# Side-chain changes in a minibinder against a PEP-CTERM protein

A surface without charged side chains offers no salt bridges, so a binder must recognize it through shape, nonpolar contact and hydrogen bonds that compete with water. This was the problem posed by a site spanning helix, strand and loop on a PEP-CTERM sorting domain-containing protein from Pseudomonadota. All structures here were predicted, and the binding outcomes were computed from them rather than measured.

Target sequence: MNIKPLIRSLCVIGAITTISASANAAPIFFAGNGHYYEHIATTTTWTAARTAALGMTHLGQSGYLATITSAAENMFLATMLTSNDGWIGGTDQAAEGDWKWADGPEAGVTFWNGAAGGSSPTFASWNFGEPNDVNGEDYAHLQIGLWNDLPNISTSRGYFVEYNATVPEPGTLALFALGLAGLGLARRRKAA

Starting minibinder, 94 residues: MKEEAKELIEFLKENQIKNKTESDFDYFVEELLEVELSDEQLKELKEKFKEIIKDKIYKNKQKLAKTMEKIGKEVGISDKAVKVLTVIILQALN

Co-folded model of the target and the binder:
């Protein structure tokens, strides 16, 4: 019995309602932390991806390789962007087995201690048996919602870029309000 | 819509290890379930998830992803919903 024809309703807070290919070329809003995200399909090394991300901007905010501090953020990256595979901002470059975020608001924060049998003081989503590369500098990537570690010579994947929330100026808030009134969109959720 | 989302969230919590589900996660699942689910579709999803857990399919993320795509087509849910449910299972059980 399928008795409930549901009328979909999208909230602007979660996303922007567009006909484009799910905003493939533009960063997408995540209501959970007010940040914007995009996947860059250009395959490259982690260090080249990090440098590229730091050179990108969105709404006046510099990009950085995504940092993941919650299951909801991990879910968003894994399901809402144009790919579910890419470099993220985690590395144990400075000290083997001491995994830190490289850039962004969590720069220098440890998120994992050890190898596969390690522990997180916060959040981690390592695949079973990861991290498992104990020889040399390693870098984290997301694939289908789970993380693995790889050396910097890997060039088989794109990368995830995160941008912090903007702080609108008062005049910008007024123009934004007029724009929303003209569009008739709720900013909390996205129309599909 | 919200009723189906609440029921699915409750089922997932009942079959997941504690501390892997957060309020933002529940919110995200609710956004996903903007698509229609019948009572029969929901029942079928629950039965399929029990088999995934019993057979430990979640231990191989590629195998789980393929299995979830097949389930999604059989049950009639969107590709986005399939991806979200796949990640839910991996985060909770892997």
């Amino acid at each position: 019995m399928n008795i409930k024809p549901l009328i979909r309703s999208l909230c602007v807070i979660g996303a922007i309602t567009t006909i484009s290919a799910s905003a493939n070329a533009a960063p997408i809003f995540f209501a959970g932390n007010g940040h914007y995200y995009e996947h860059i399909a250009t395959t490259t090394t982690w260090t080249a991806a990090r440098t590229a991300a730091l050179g990108m901007t969105h709404l006046g905010q510099s990009g950085y390789l995504a940092t993941i501090t919650s299951a909801a953020e991990n879910m968003f990256l894994a399901t809402m962007l144009t790919s579910n595979d890419g470099w993220i901002g985690g590395t144990d470059q400075a000290a083997e087995g001491d995994w830190k975020w490289a850039d962004g608001p969590e720069a220098g924060v440890t998120f994992w201690n050890g190898a596969a049998g390690g522990s997180s003081p916060t959040f981690a989503s390592w695949n079973f048996g990861e991290p498992n590369d104990v020889n040399g500098e390693d870098y984290a990537h997301l694939q289908i919602g789970l993380w693995n570690d790889l050396p910097n010579i890997s060039t088989s994947r794109g990368y995830f870029v995160e941008y912090n929330a903007t702080v609108p100026e008062p005049g910008t808030l007024a123009l934004f309000a007029l724009g929303l009134a003209g569009l008739g969109l709720a900013r909390r959720r996205k129309a599909a | 819509m919200k009723e189906e989302a609440k029921e699915l969230i409750e089922f997932l919590k009942e079959n997941q290890i504690k501390n892997k589900t957060e309020s933002d996660f529940d919110y995200f699942v609710e956004e996903l379930l903007e698509v229609e689910l019948s009572d029969e579709q929901l029942k079928e999803l629950k039965e399929k998830f029990k088999e995934i857990i019993k057979d430990k399919i979640y231990k191989n993320k590629q195998k789980l992803a393929k299995t979830m795509e097949k389930i999604g087509k059989e049950v009639g849910i969107s590709d986005k919903a399939v991806k979200v449910l796949t990640v839910i299972i991996l985060q909770a059980l892997n």

Initially, binder F25, F28, V84, V87 and I88 gathered around target M75, while binder K61 and L90 lay against target I144 and L146. Each trial altered the current lead, the best binder up to that point.

## Trial 1: E to M at position 31 and K to M at position 59

Together, the two methionines produced a predicted gain and were kept. Binder E31, in helix 2, had only grazed target R188, whereas M31 rested on target M75. In a binder loop, M59 settled against target F128, which K59 had scarcely reached. Flexible nonpolar chains plausibly suited these partners better than charged ones. The pose also shifted, bringing binder Y27 onto target A72 and M75, and neither change could be credited separately.

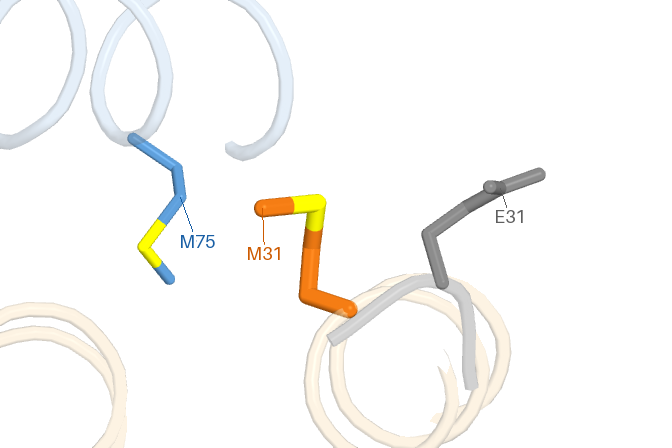
E to M at position 31 near target M75, with the old binder laid onto the new pose, the old side chain gray, the new one orange and target residues blue. Dashes in these pictures mark polar contacts in a single prediction; some don't hold up in repeat predictions, and the text doesn't count them.

## Trial 2: K to M at position 83

This change caused a large predicted loss and was discarded. Binder K83, in helix 5, had leaned on target T79, but the variant could not be placed reliably on the target. Methionine resembles the nonpolar stem of lysine, so that contact alone did not explain the result.

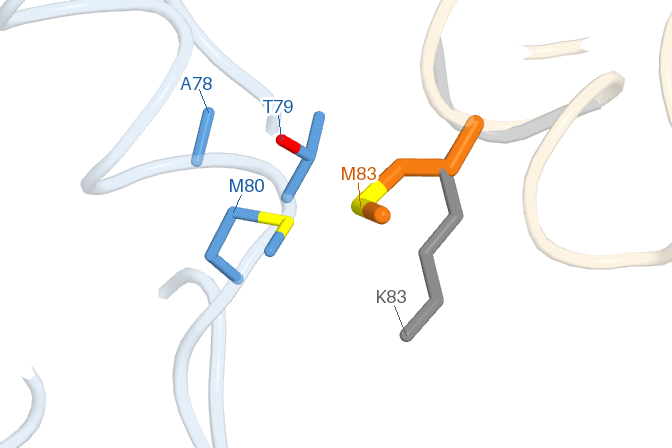
K to M at position 83, with the variant laid onto the earlier pose beside target A78, T79 and M80.

## Trial 3: K to Q at position 61 and Q to E at position 62

A predicted gain carried both helix 4 changes into the current lead. Binder K61 had hydrogen-bonded to the side chain and backbone of target Q143; Q61 bonded to the backbone of target Q143, G145 and L146. Binder E62 gave up the bond that Q62 had made to target Q143. An amide both donates and accepts hydrogen bonds, which may have suited this stretch of backbone, although the glutamine was not tested alone.

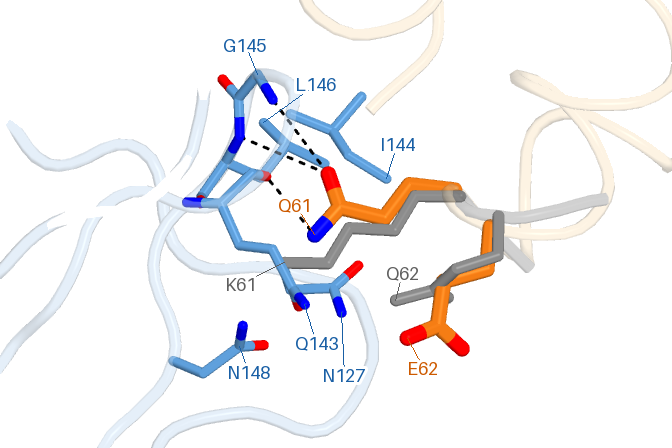
K to Q at position 61 and Q to E at position 62, near target Q143, I144, G145 and L146.

## Trial 4: Q to L at position 91

Leucine brought a predicted gain and was retained. In helix 5, binder Q91 had formed hydrogen bonds with target S125 and the backbone of target G145. L91 instead nestled against target N74 and M75, while binder V84 regained target M75 and binder N94 bonded to the backbone of target W126. Nonpolar packing was apparently worth more here than the glutamine's bonds.

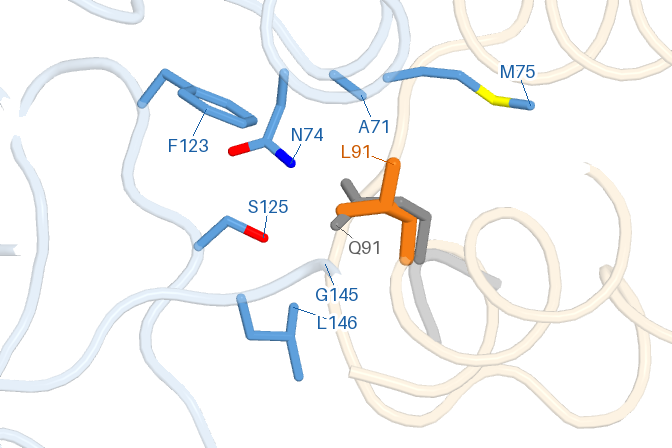
Q to L at position 91, with target N74, M75, S125 and G145 among the residues shown.

## Trial 5: V to Y at position 29

The outcome was a predicted loss, so valine stayed. Neither residue at this helix 2 position engaged the target consistently, though binder N94 lost its bond to the backbone of target W126. The larger ring may have disturbed the binder itself.

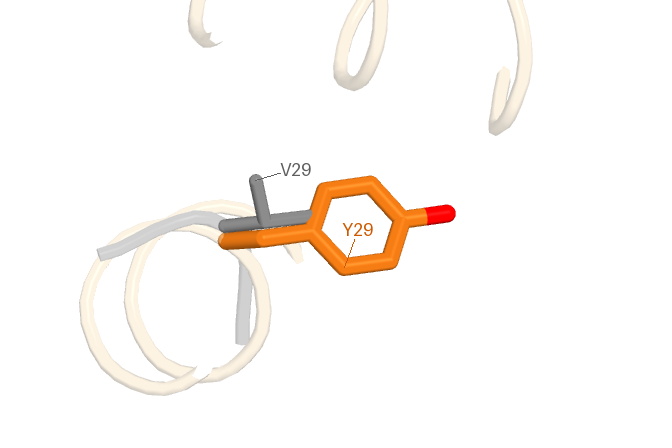
V to Y at position 29, with no target residue near enough to draw.

## Trial 6: I to A at position 17

Shortening this loop residue led to a predicted loss, and the change was dropped. Neither I17 nor A17 of the binder held a steady contact with the target, so the interface offered no explanation.

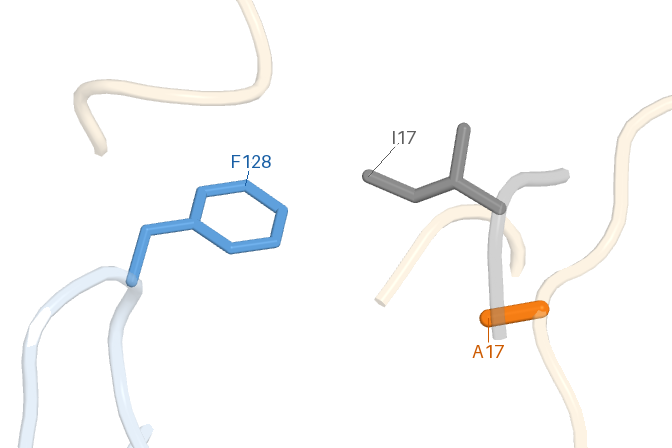
I to A at position 17, shown with target F128.

## Trial 7: D to N at position 24 and V to P at position 87

The pair was rejected after a large predicted loss. Binder D24 had rested on target A71, which N24 only brushed. Binder P87 kept the valine's contacts with target M75 and A78 but exchanged target T79 and G145 for I144, and binder Q61 lost its bonds to target G145 and L146. Proline lacks a backbone amide hydrogen and may have distorted helix 5, though either change could have contributed.

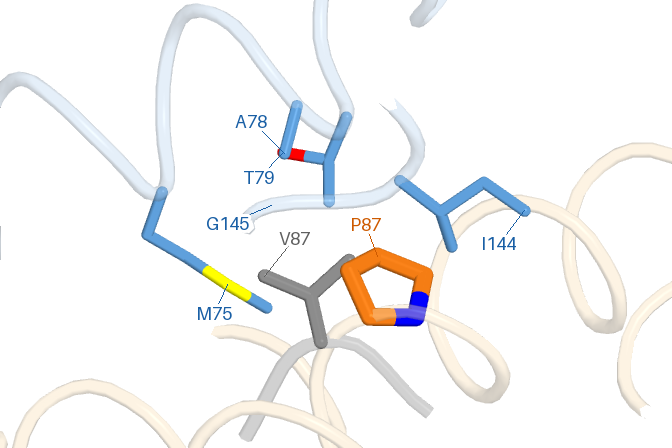
V to P at position 87 among target M75, A78, T79, I144 and G145.

## Trial 8: Y to F at position 27

Removing the hydroxyl gave a predicted loss, and tyrosine remained. Binder F27, in helix 2, still met target A72 and M75 but no longer reached target F30, suggesting that the tyrosine's extra reach mattered. The bond between binder N94 and target W126 also disappeared.

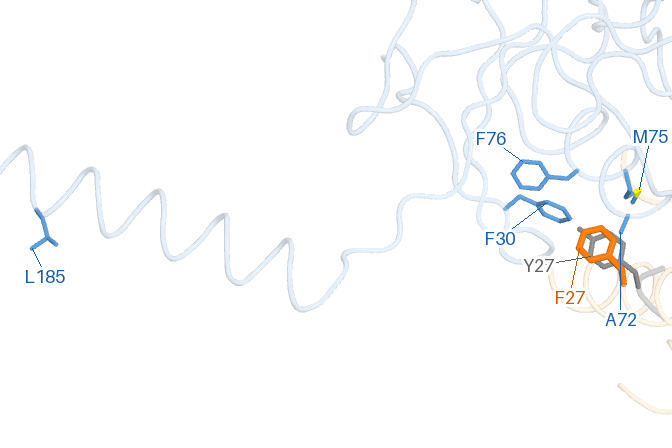
Y to F at position 27 near target F30, A72, M75 and F76.

## Trial 9: E to K at position 30

This charge reversal left the prediction essentially unchanged and was not adopted. Neither side chain at this helix 2 position had a lasting target contact. Binder N94 again lost its bond to target W126, making that bond alone an unlikely explanation for the losses in trials 5 and 8.

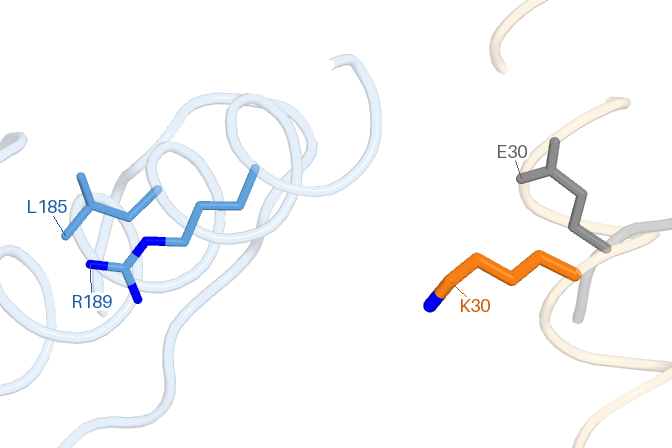
E to K at position 30, shown with target L185 and R189.

## Trial 10: Q to N at position 61 and V to F at position 87

A large predicted loss followed, and neither change was kept. Binder Q61 had bonded to the target backbone and V87 had fitted against target M75, A78, T79 and G145, but the variant had no dependable pose. The shorter amide may have fallen short, or the ring may have crowded the valine's space.

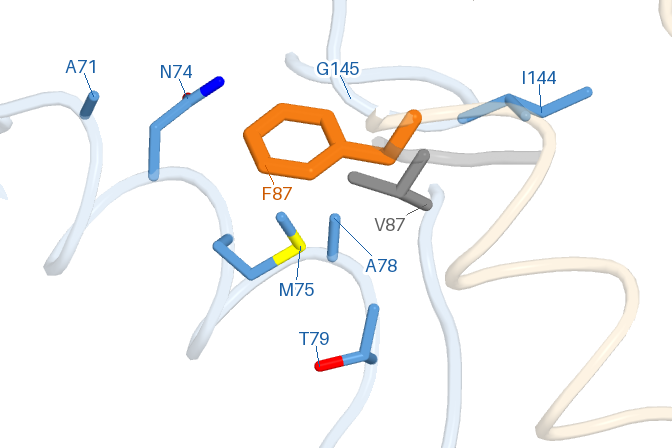
V to F at position 87, with target residues including M75, A78, T79 and G145.

## Trial 11: E to K at position 34 and Q to K at position 61

The two lysines registered a predicted loss and were set aside. Binder position 34, in helix 2, had no regular target partner before or after. Binder K61 bonded to target Q143 but lacked the glutamine's bonds to the backbone of target G145 and L146. This supported the reading of trial 3, without excluding an effect of the other lysine.

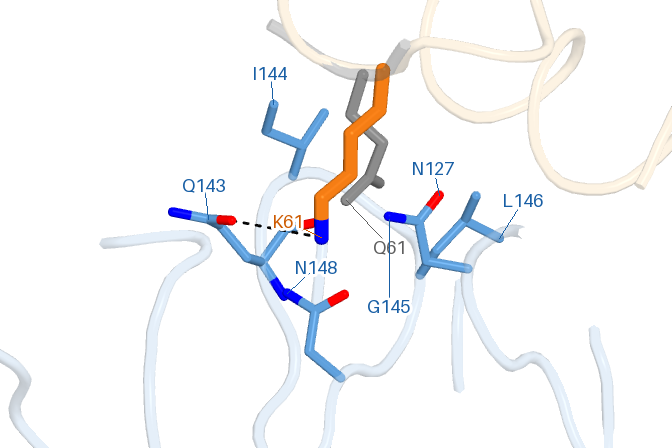
Q to K at position 61 near target N127, Q143, I144, G145 and L146.

## Trial 12: I to T at position 57 and K to R at position 80

These changes yielded a predicted gain and entered the current lead. Binder K80, in helix 5, had no persistent contact by this stage, whereas R80 hydrogen-bonded to the backbone of target T79. Binder Y27 added target F76, and binder K83 left target T79. Arginine's longer reach may have helped, but the loop change at position 57 could also have contributed, despite neither residue there holding a target contact.

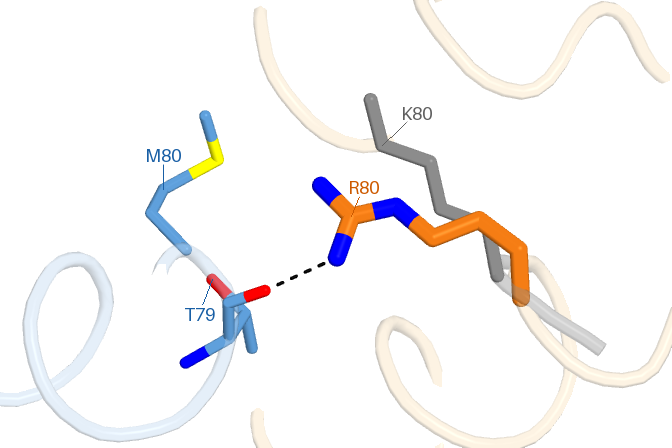
K to R at position 80 beside target T79 and M80.

## Trial 13: Y to L at position 27 and L to W at position 90

The variant suffered a large predicted loss and was abandoned. Binder Y27 had spanned target F30, A72, M75 and F76, and binder L90 had touched target L146; afterwards, no trustworthy pose emerged. Lost aromatic surface in helix 2, added bulk in helix 5, or both could have been responsible.

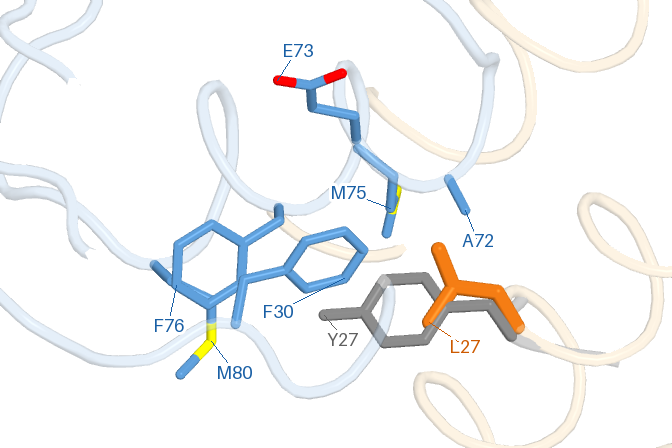
Y to L at position 27, with the variant laid onto the earlier pose near target F30, A72, M75 and F76.

## Trial 14: D to L at position 24 and L to S at position 91

The predicted loss was large, and the current lead stood. Binder D24 had by now formed hydrogen bonds with the backbone of target A71 and A72, which a leucine side chain cannot do, and L24 hardly met target A71. Binder S91 lost the leucine's hold on target N74 and M75. Either mismatch, nonpolar for polar or the reverse, could have been costly.

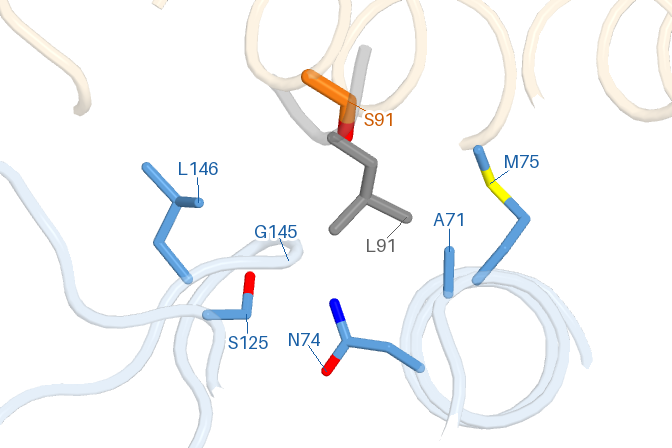
L to S at position 91, with target residues including A71, N74 and M75.

## Trial 15: K to R at position 18 and Q to L at position 61

This combination incurred a large predicted loss and was not carried forward. Binder loop position 18 merely traded a glancing approach to target A124 for one to target F128. Binder L61 touched target Q143 but made none of the glutamine's backbone bonds, and binder D24 lost its bonds too. The missing amide seemed the likelier cause, though it was not isolated.

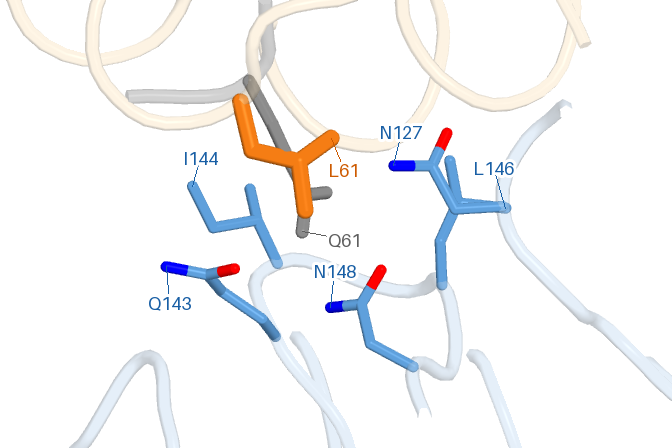
Q to L at position 61, with the old binder laid onto the new pose near target N127, Q143, I144 and L146.

## The final design

The best design came from trial 12, with a confidently modelled interface and a large predicted gain over the start. It carried the new binder residues M31, T57, M59, Q61, E62, R80 and L91.

Final sequence: MKEEAKELIEFLKENQIKNKTESDFDYFVEMLLEVELSDEQLKELKEKFKEIIKDKTYMNQEKLAKTMEKIGKEVGISDRAVKVLTVIILLALN

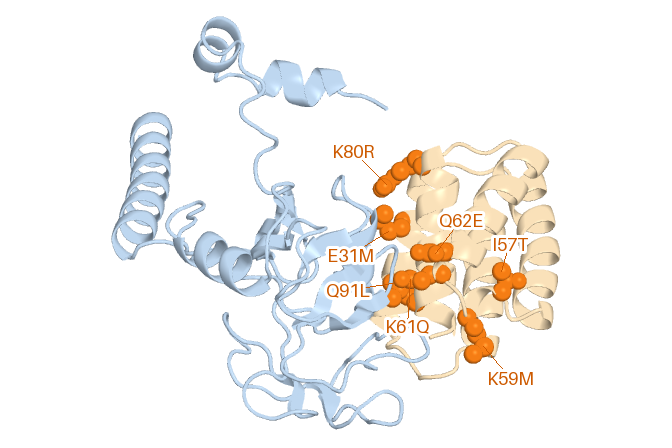
The whole final complex, with the target pale blue, the binder pale orange and side chains that differ from the start as orange spheres.

## What the predictions favored

The predictions favored a nonpolar enclosure of target M75, built from binder Y27, F28, M31, V84, V87, I88 and L91. Single changes supported tyrosine over phenylalanine at position 27 and leucine over glutamine at position 91. Beyond this core, binder Y58 and M59 covered target F128, and binder L90 met target L146.

The favored polar groups mostly addressed the target backbone: binder Q61 at target Q143, G145 and L146, binder D24 at target A71 and A72, and binder R80 at target T79. These preferences rested on paired changes and were therefore less certain.

On similarly paired evidence, the predictions disfavored replacing binder D24 or Q61, or placing proline or phenylalanine at 87, leucine at 27, tryptophan at 90 or serine at 91. Methionine at 83, tyrosine at 29 and alanine at 17 each gave a predicted loss alone, the last two showing that positions without steady target contacts were not necessarily free to vary.